# Designing a minibinder for carbonyl reductase [NADPH] 1-like

The target is carbonyl reductase [NADPH] 1-like from Enteropneusta.

Target sequence: MASRIAVVTGSNKGIGFAIVRALCKEFDGYVYLTARDEERGKKAVEDLEKEGLHPKFHQLDITNQKSIDNLQKYLKDKYGGLDVLVNNAAIAYKKKDAASFAEQAEVTIACNFTGTLDVCKALLPLIKPHGRVVNLASFVGKRSLDGMRDDLSSKFKSPSLTEAELVSLLEEFVVAAKAGTHTEIGYPNTAYGMSKVGVMALTGVQARDLKNDPREDILIMACCPGHVDTDMSSHQGTKTPDEGAETPAYLALLPPNSNGFQGEMFQDKKLYQWR

Starting binder: MSRAELVAELSALVPELSALRLQELELEEKGRKRKARRAAAGEGSDDEEDTGLTEPDAERLAKLKAEQAAVRERIAKLVAEMERVDDEEERRRR

Predicted starting complex, target first:
């Protein structure tokens, strides 16, 4: 089968759902809606089918390696890989949640950063030439980086940062949060923000690692969808989910050999300087 | 130990643990790369315990893990003490 394939993680609701909608209208190929909860994912597909769109479904829990491996094998066996990966799946604790900061740090980093990294490790090798990878970050990540001790922020911004160094830094934050000393050693008091710092830095690491990759014209990019009205934002955002999907969809649909995008972050379809 | 002393010691131990963890990650990656090169050259092993590390590197990995365990244990003890101190201070304020 010669069909092009797009996969959007965490796309049964919110911005991810809106990204699937946008891609179904413009992407020449099959668009996979994914969700960790199969019933919610299939319901989301049905909702889009009522709009005359035809996404496909595959289960994916980015925190479960067997779930990731199942998707990897499926894509490899059925299509020989994929063309577009949108890493949208993420969680955010709300103000009303009773969980300690230590728990929030551990769970949020494990999902938003580690889960995204694990999906990338499985799927980046399967990205076809001219492929596009879009990592959903946030302006909250930039704000968190700006609030960090200068020597730590320099490490995340470093053009020579390795994946191992990045993993170790995020693990240090979690250990420090569990000890109650994360602010004393220079980290900001935000689990979600730190997870997005991780995703932003990961984008840079992966883009640099692609320099030695023989596959032509693969772009790895980050974006901020803006402050979007979703369950995750407790409906405090000023943008609709469809407005929030505009930048991710734009990046996912970049024509072959687009310049100025590799390893960069975008908001409102424009370069967003964070490092 | 005072609260300030506990914070100071924890603030030193957490980066120490992170540095040891980084060395572990780098060494594990070194082993995976060596194993992959051997497999690509037709010299691969199906042994699930084959880390790809030389014996000196495997000994270093084991030492790194042991050092991390000791630091984690010390951190856990200091965290428990911090909680006790914080609980005592809260009771005095009430």

Every structure and binding outcome here is computed, and none is measured.

## Arg21 to Asn and Arg72 to Asn

Does changing Arg21 and Arg72 to Asn make the binder stick better?

Result: No, predicted binding is far worse. Arg21 forms a salt bridge with target Glu171, which the short, neutral Asn hardly reaches. Arg72 gives up only a marginal contact with target Val175, so the lost bridge is the likelier cause. The starting binder remains the working design.

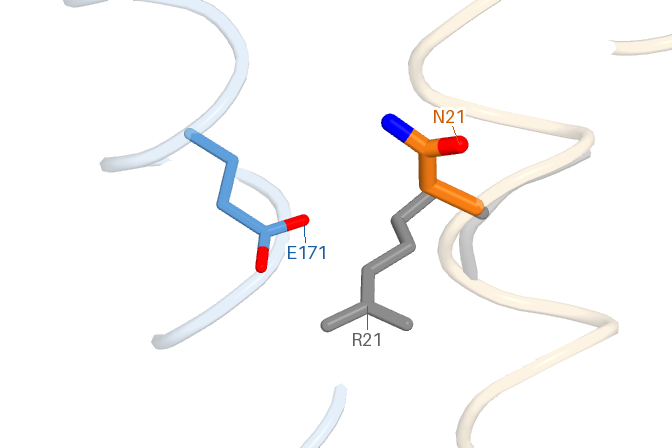
Arg21 to Asn, with the old side chain gray, the new one orange and target Glu171 blue. The close-ups each come from a single predicted structure, whose polar contacts are dashed; the description keeps to bonds found in a majority of the models.

## Ser18 to Leu

Which binds more strongly, the Ser18 to Leu mutant or the working design?

Result: The working design, by a wide predicted margin. Ser18 hydrogen-bonds to target Ser168 and rests against Glu172. The mutant cannot be placed reliably, suggesting that Leu is too bulky here.

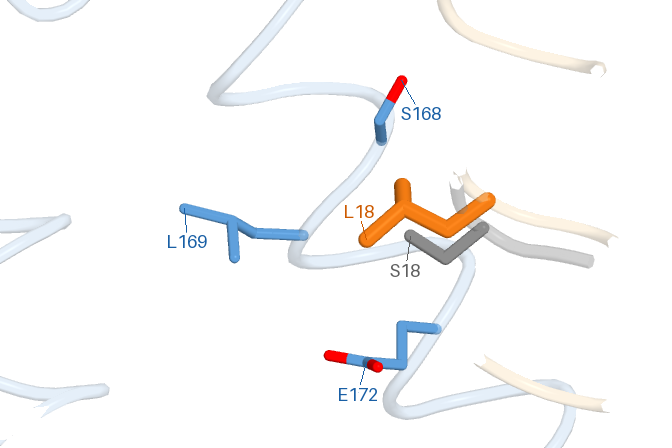
Ser18 to Leu beside target Ser168, Leu169 and Glu172.

## Val79 to Tyr

Is Val79 to Tyr deleterious to binding?

Result: Yes, severely so in the prediction. Val79, on the binder's second helix, sits against target Ala179. With Tyr, no dependable binding arrangement emerges, perhaps because the ring lacks room.

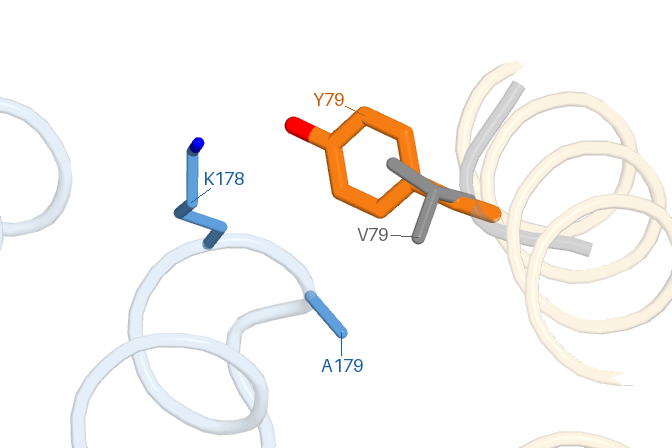
Val79 to Tyr near target Lys178 and Ala179.

## Arg21 to Tyr and Leu25 to Ile

Do Arg21 to Tyr and Leu25 to Ile improve binding?

Result: No, computed binding is much weaker. The replacements remove the charge that pairs with target Glu171 and reshape the side chain lying against target Ala164 and Val167. The mutant's placement is uncertain, and the two effects cannot be separated.

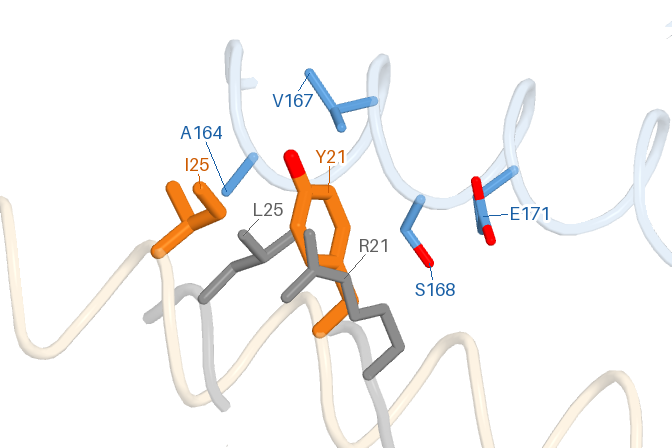
Arg21 to Tyr and Leu25 to Ile, with target Ala164, Val167, Ser168 and Glu171.

## Ser11 to Val

How does Ser11 to Val rank against the working design?

Result: The mutant is predicted to bind more strongly. Ser11, on the binder's first helix, only grazes target Thr181, Glu184 and Ile185. Val settles against Ile185, and this hydrophobic pairing probably explains the gain. The mutant becomes the working design.

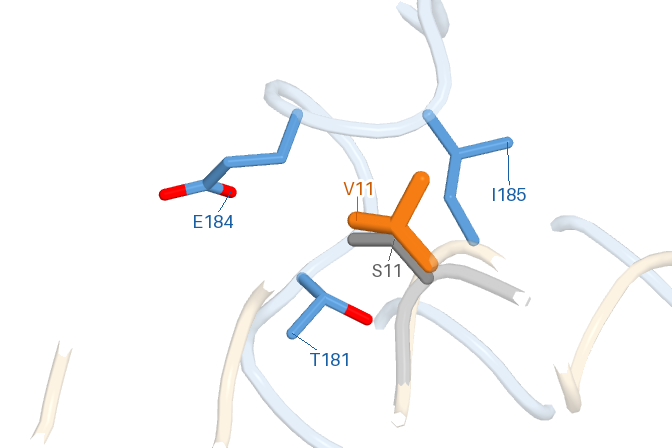
Ser11 to Val facing target Thr181, Glu184 and Ile185.

## Ser18 to Thr and Leu22 to Val

Are Ser18 to Thr and Leu22 to Val harmful together?

Result: Yes, the predicted loss is large. Thr18 trades serine's hydrogen bonds with target Ser168 for one with Glu172. Val22 keeps contact with target Glu165 and gains a backbone hydrogen bond to Ser168, but loses leucine's packing against Ala164 and Ser168. Either replacement could be responsible.

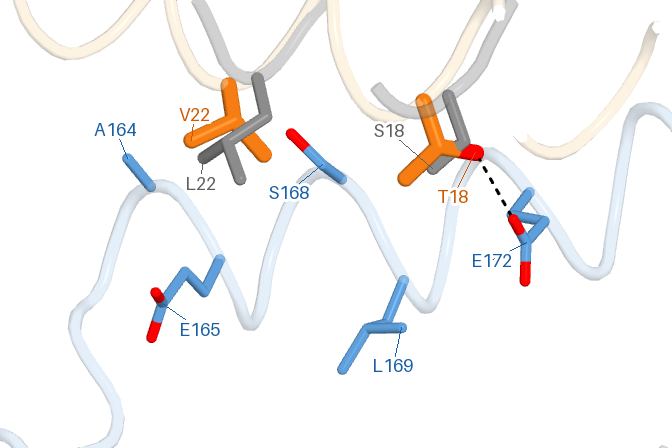
Ser18 to Thr and Leu22 to Val, with target Ala164, Glu165, Ser168 and Glu172.

## Val14 to Leu

Does Val14 to Leu tighten the binder's hold?

Result: No, modelled binding falls sharply. Both side chains meet target Val175, Ala176 and Ile185, but binder Ser18 loses a hydrogen bond to target Ser168, and binder Leu22 loses its packing there. Leucine's shape may nudge the helix out of position.

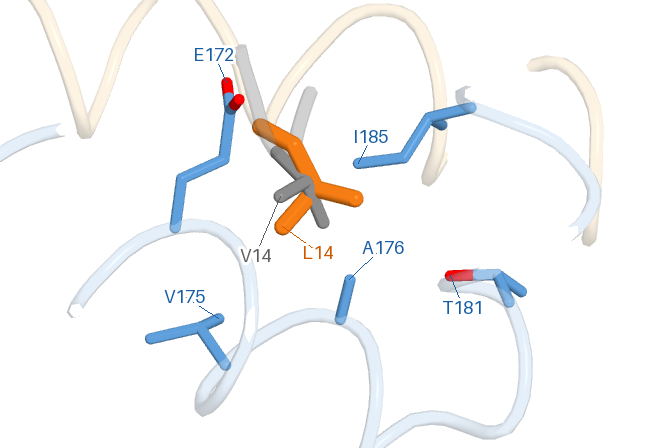
Val14 to Leu among target Val175, Ala176 and Ile185.

## Val11 to Ile

Which holds the target better, the Val11 to Ile mutant or the working design?

Result: The prediction favors the working design. Ile keeps the contact with target Ile185 and adds Glu184, while binder Val7 loses its contact with Glu184. The extra carbon may help locally at a neighbor's expense.

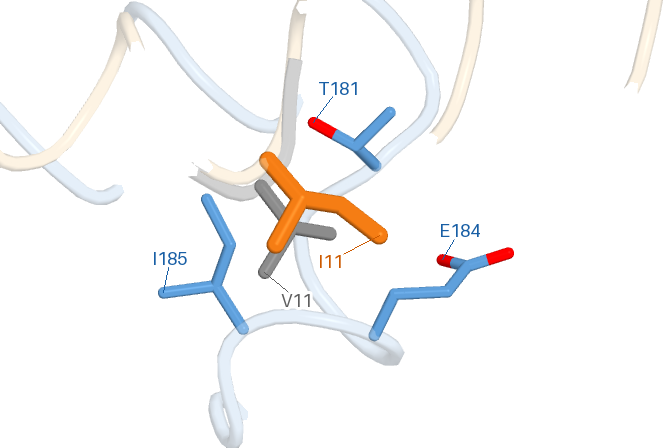
Val11 to Ile beside target Thr181, Glu184 and Ile185.

## Val7 to Gly and Arg21 to Met

Do Val7 to Gly and Arg21 to Met damage binding?

Result: Yes, predicted binding is far weaker. Gly gives up valine's packing against target Glu184, and Met reaches target Glu171 but cannot form a salt bridge. Binder Val14 also parts from target Ile185, and binder Ser18 loses hydrogen bonds to target Ser168. Both replacements may contribute.

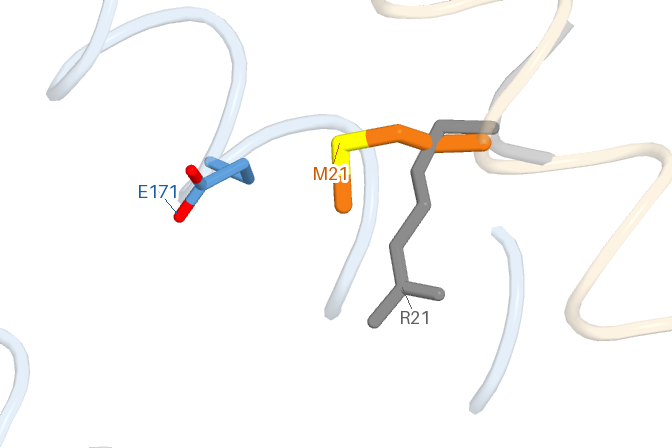
Arg21 to Met opposite target Glu171.

## Val14 to Ile and Ser18 to Ala

Do Val14 to Ile and Ser18 to Ala make the binder stick better?

Result: Yes, predicted binding improves. Ile14 still meets target Val175, Ala176 and Ile185, and unlike Leu it branches near the backbone, as Val does. Ala18 retains a backbone hydrogen bond to target Ser168 and packing against Glu172, so serine's hydroxyl seems dispensable. Fuller hydrophobic packing or alanine's preference for helices could explain the gain. Both replacements enter the working design.

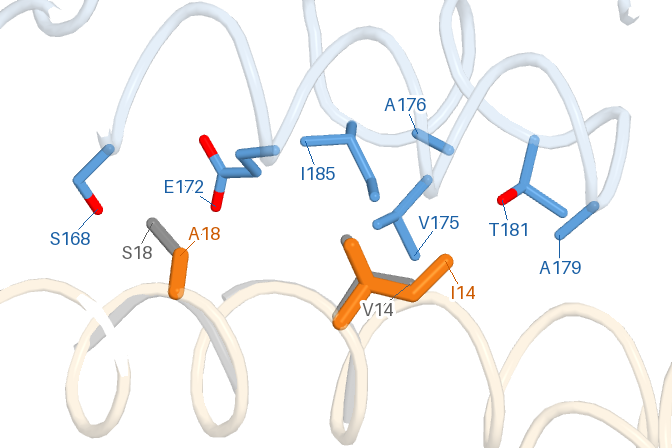
Val14 to Ile and Ser18 to Ala, with target Ser168, Glu172, Val175, Ala176 and Ile185.

## Arg21 to Tyr and Leu25 to Trp

How does Arg21 to Tyr with Leu25 to Trp rank against the working design?

Result: The working design is predicted to bind far more strongly. Tyr21 lies against target Glu171 and Val175 without a salt bridge, and Trp25 loses leucine's contacts with target Ala164 and Val167. The binder shifts, and a new salt bridge from its Arg3 to target Glu184 apparently cannot compensate.

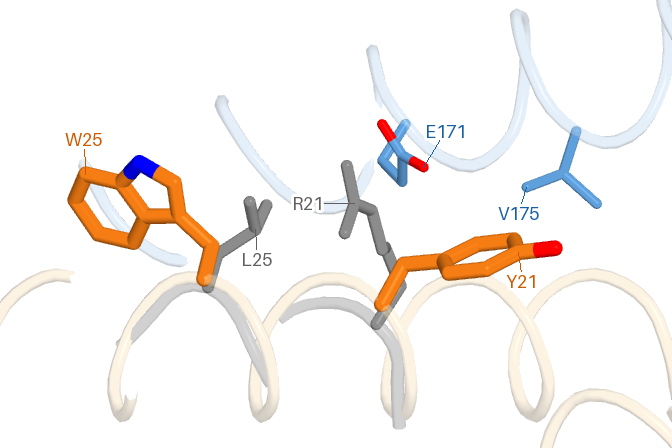
Arg21 to Tyr and Leu25 to Trp near target Glu171 and Val175, with the old binder laid onto the new pose.

## Ala18 to Gly and Glu26 to Ser

Is Ala18 to Gly with Glu26 to Ser deleterious?

Result: Yes, computed binding drops steeply. Gly18 keeps the backbone hydrogen bond to target Ser168 but loses the packing against Glu172. Ser26 removes a negative charge near target Glu165, which should not hurt, so suspicion falls on glycine's missing methyl group and greater flexibility.

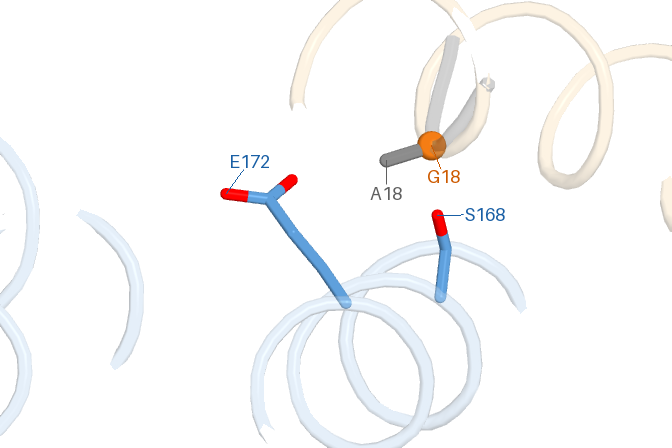
Ala18 to Gly beside target Ser168 and Glu172.

## Glu89 to Asp

Does Glu89 to Asp improve binding?

Result: No, predicted binding stays roughly where it was. Neither side chain makes lasting contact with the target from this second-helix position. The working design keeps Glu89.

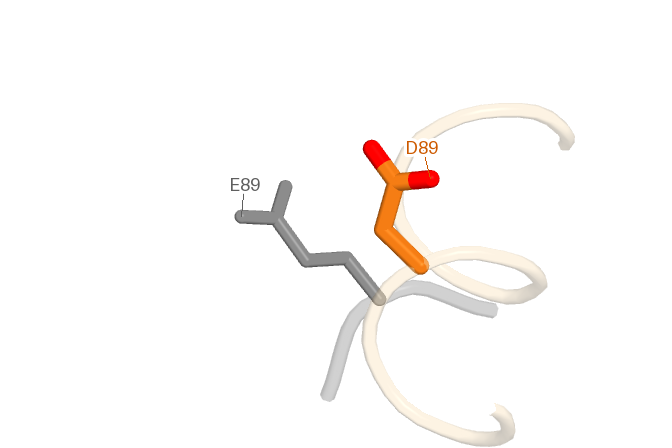
Glu89 to Asp, with no target residue close enough to draw.

## Met82 to Ile

Which binds more strongly, the Met82 to Ile mutant or the working design?

Result: The working design, according to the prediction. Met82, on the second helix, brushes target Ala179. Ile loses that touch, and binder Val7 loses contact with target Glu184, so part of the cost may be indirect.

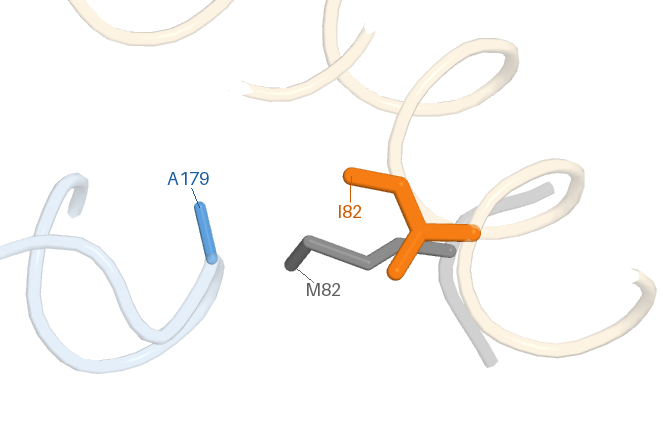
Met82 to Ile near target Ala179.

## Ala39 to Ile

Is Ala39 to Ile harmful to binding?

Result: No, it is predicted to be neutral. This part of the first helix lies beyond the interface, and neither residue engages the target. Ala39 stays.

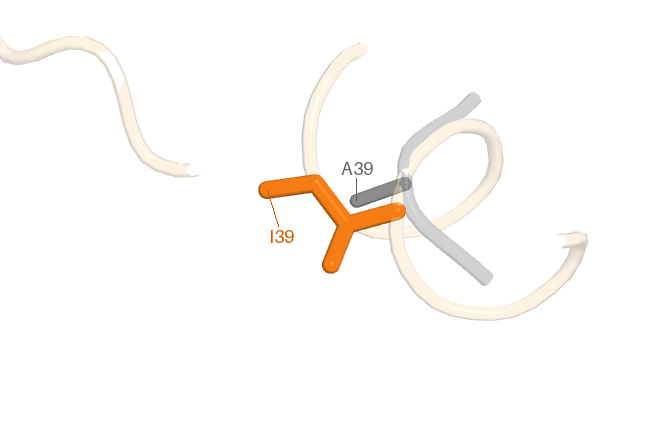
Ala39 to Ile, with no target residue nearby.

## Met82 to Lys

Does Met82 to Lys strengthen the binder's hold?

Result: Yes, modelled binding improves. Where Met skims only target Ala179, Lys also skims Gly180 and Thr181. No salt bridge appears, and such light contacts do not explain the gain. Lys82 joins the working design.

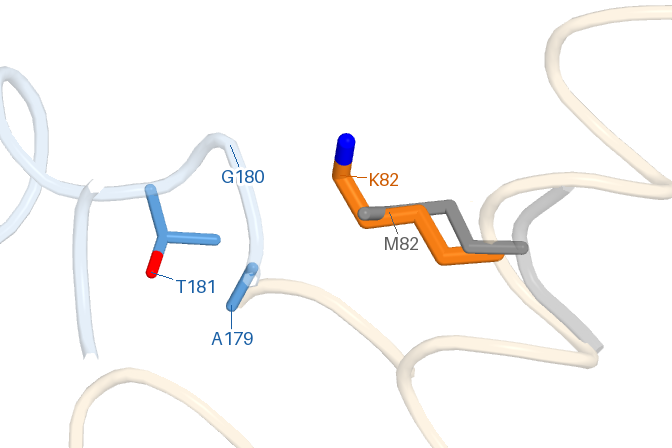
Met82 to Lys near target Ala179, Gly180 and Thr181.

## Glu26 to Leu

Which ranks higher, the Glu26 to Leu mutant or the working design?

Result: Neither; their predicted binding looks equivalent. Leu removes the like charge near target Glu165 and rests against Ala164, so neither feature seems to matter much here. Glu26 stays.

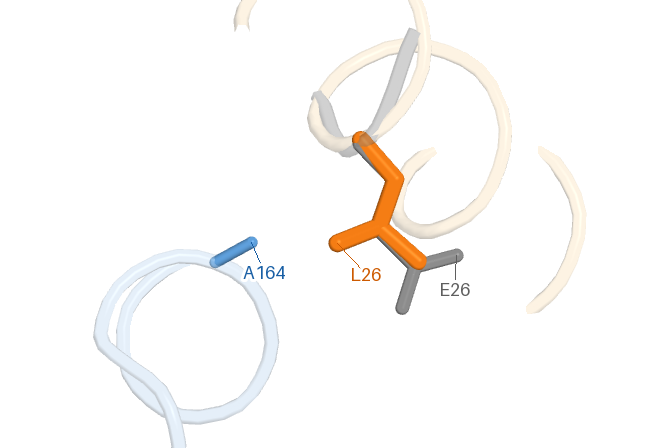
Glu26 to Leu beside target Ala164.

## What this target wants from a binder

The best design carries Ser11 to Val, Val14 to Ile, Ser18 to Ala and Met82 to Lys. It is predicted to bind far better than the start, with a confidently modelled interface.

Final sequence: MSRAELVAELVALIPELAALRLQELELEEKGRKRKARRAAAGEGSDDEEDTGLTEPDAERLAKLKAEQAAVRERIAKLVAEKERVDDEEERRRR

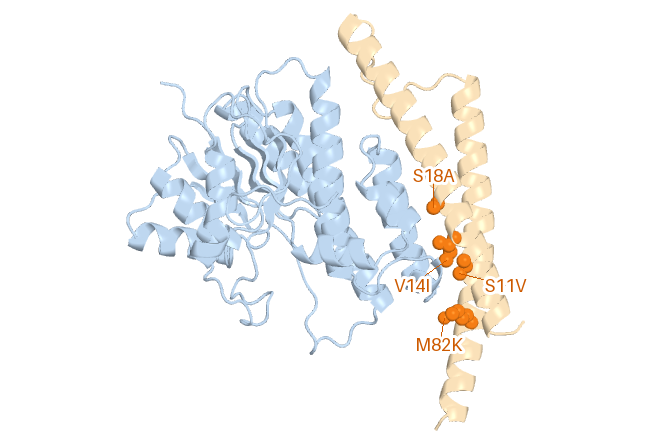
The final complex, with the target pale blue, the binder pale orange and the changed side chains as orange spheres.

The predictions favor a largely hydrophobic first helix lying along the target's mostly helical surface from Ala164 to Ile185. Binder Val7, Leu10, Val11, Ile14 and Leu17 cover the region from target Val175 to Ile185, while binder Leu22 and Leu25 cover target Ala164, Glu165 and Val167. Between them, binder Ala18 fits against target Ser168 and Glu172, and binder Arg21 pairs with target Glu171. On the second helix, the predictions favor Val79 against target Ala179 and Lys82 at the rim.

They disfavor Ile at binder positions 11 and 82, Leu at 14 and 18, and Tyr at 79, so shape appears to matter as well as hydrophobicity. Losing Arg21, placing Thr or Gly at 18, and replacing Val7, Leu22 or Leu25 also look risky, although each is tested only alongside another replacement.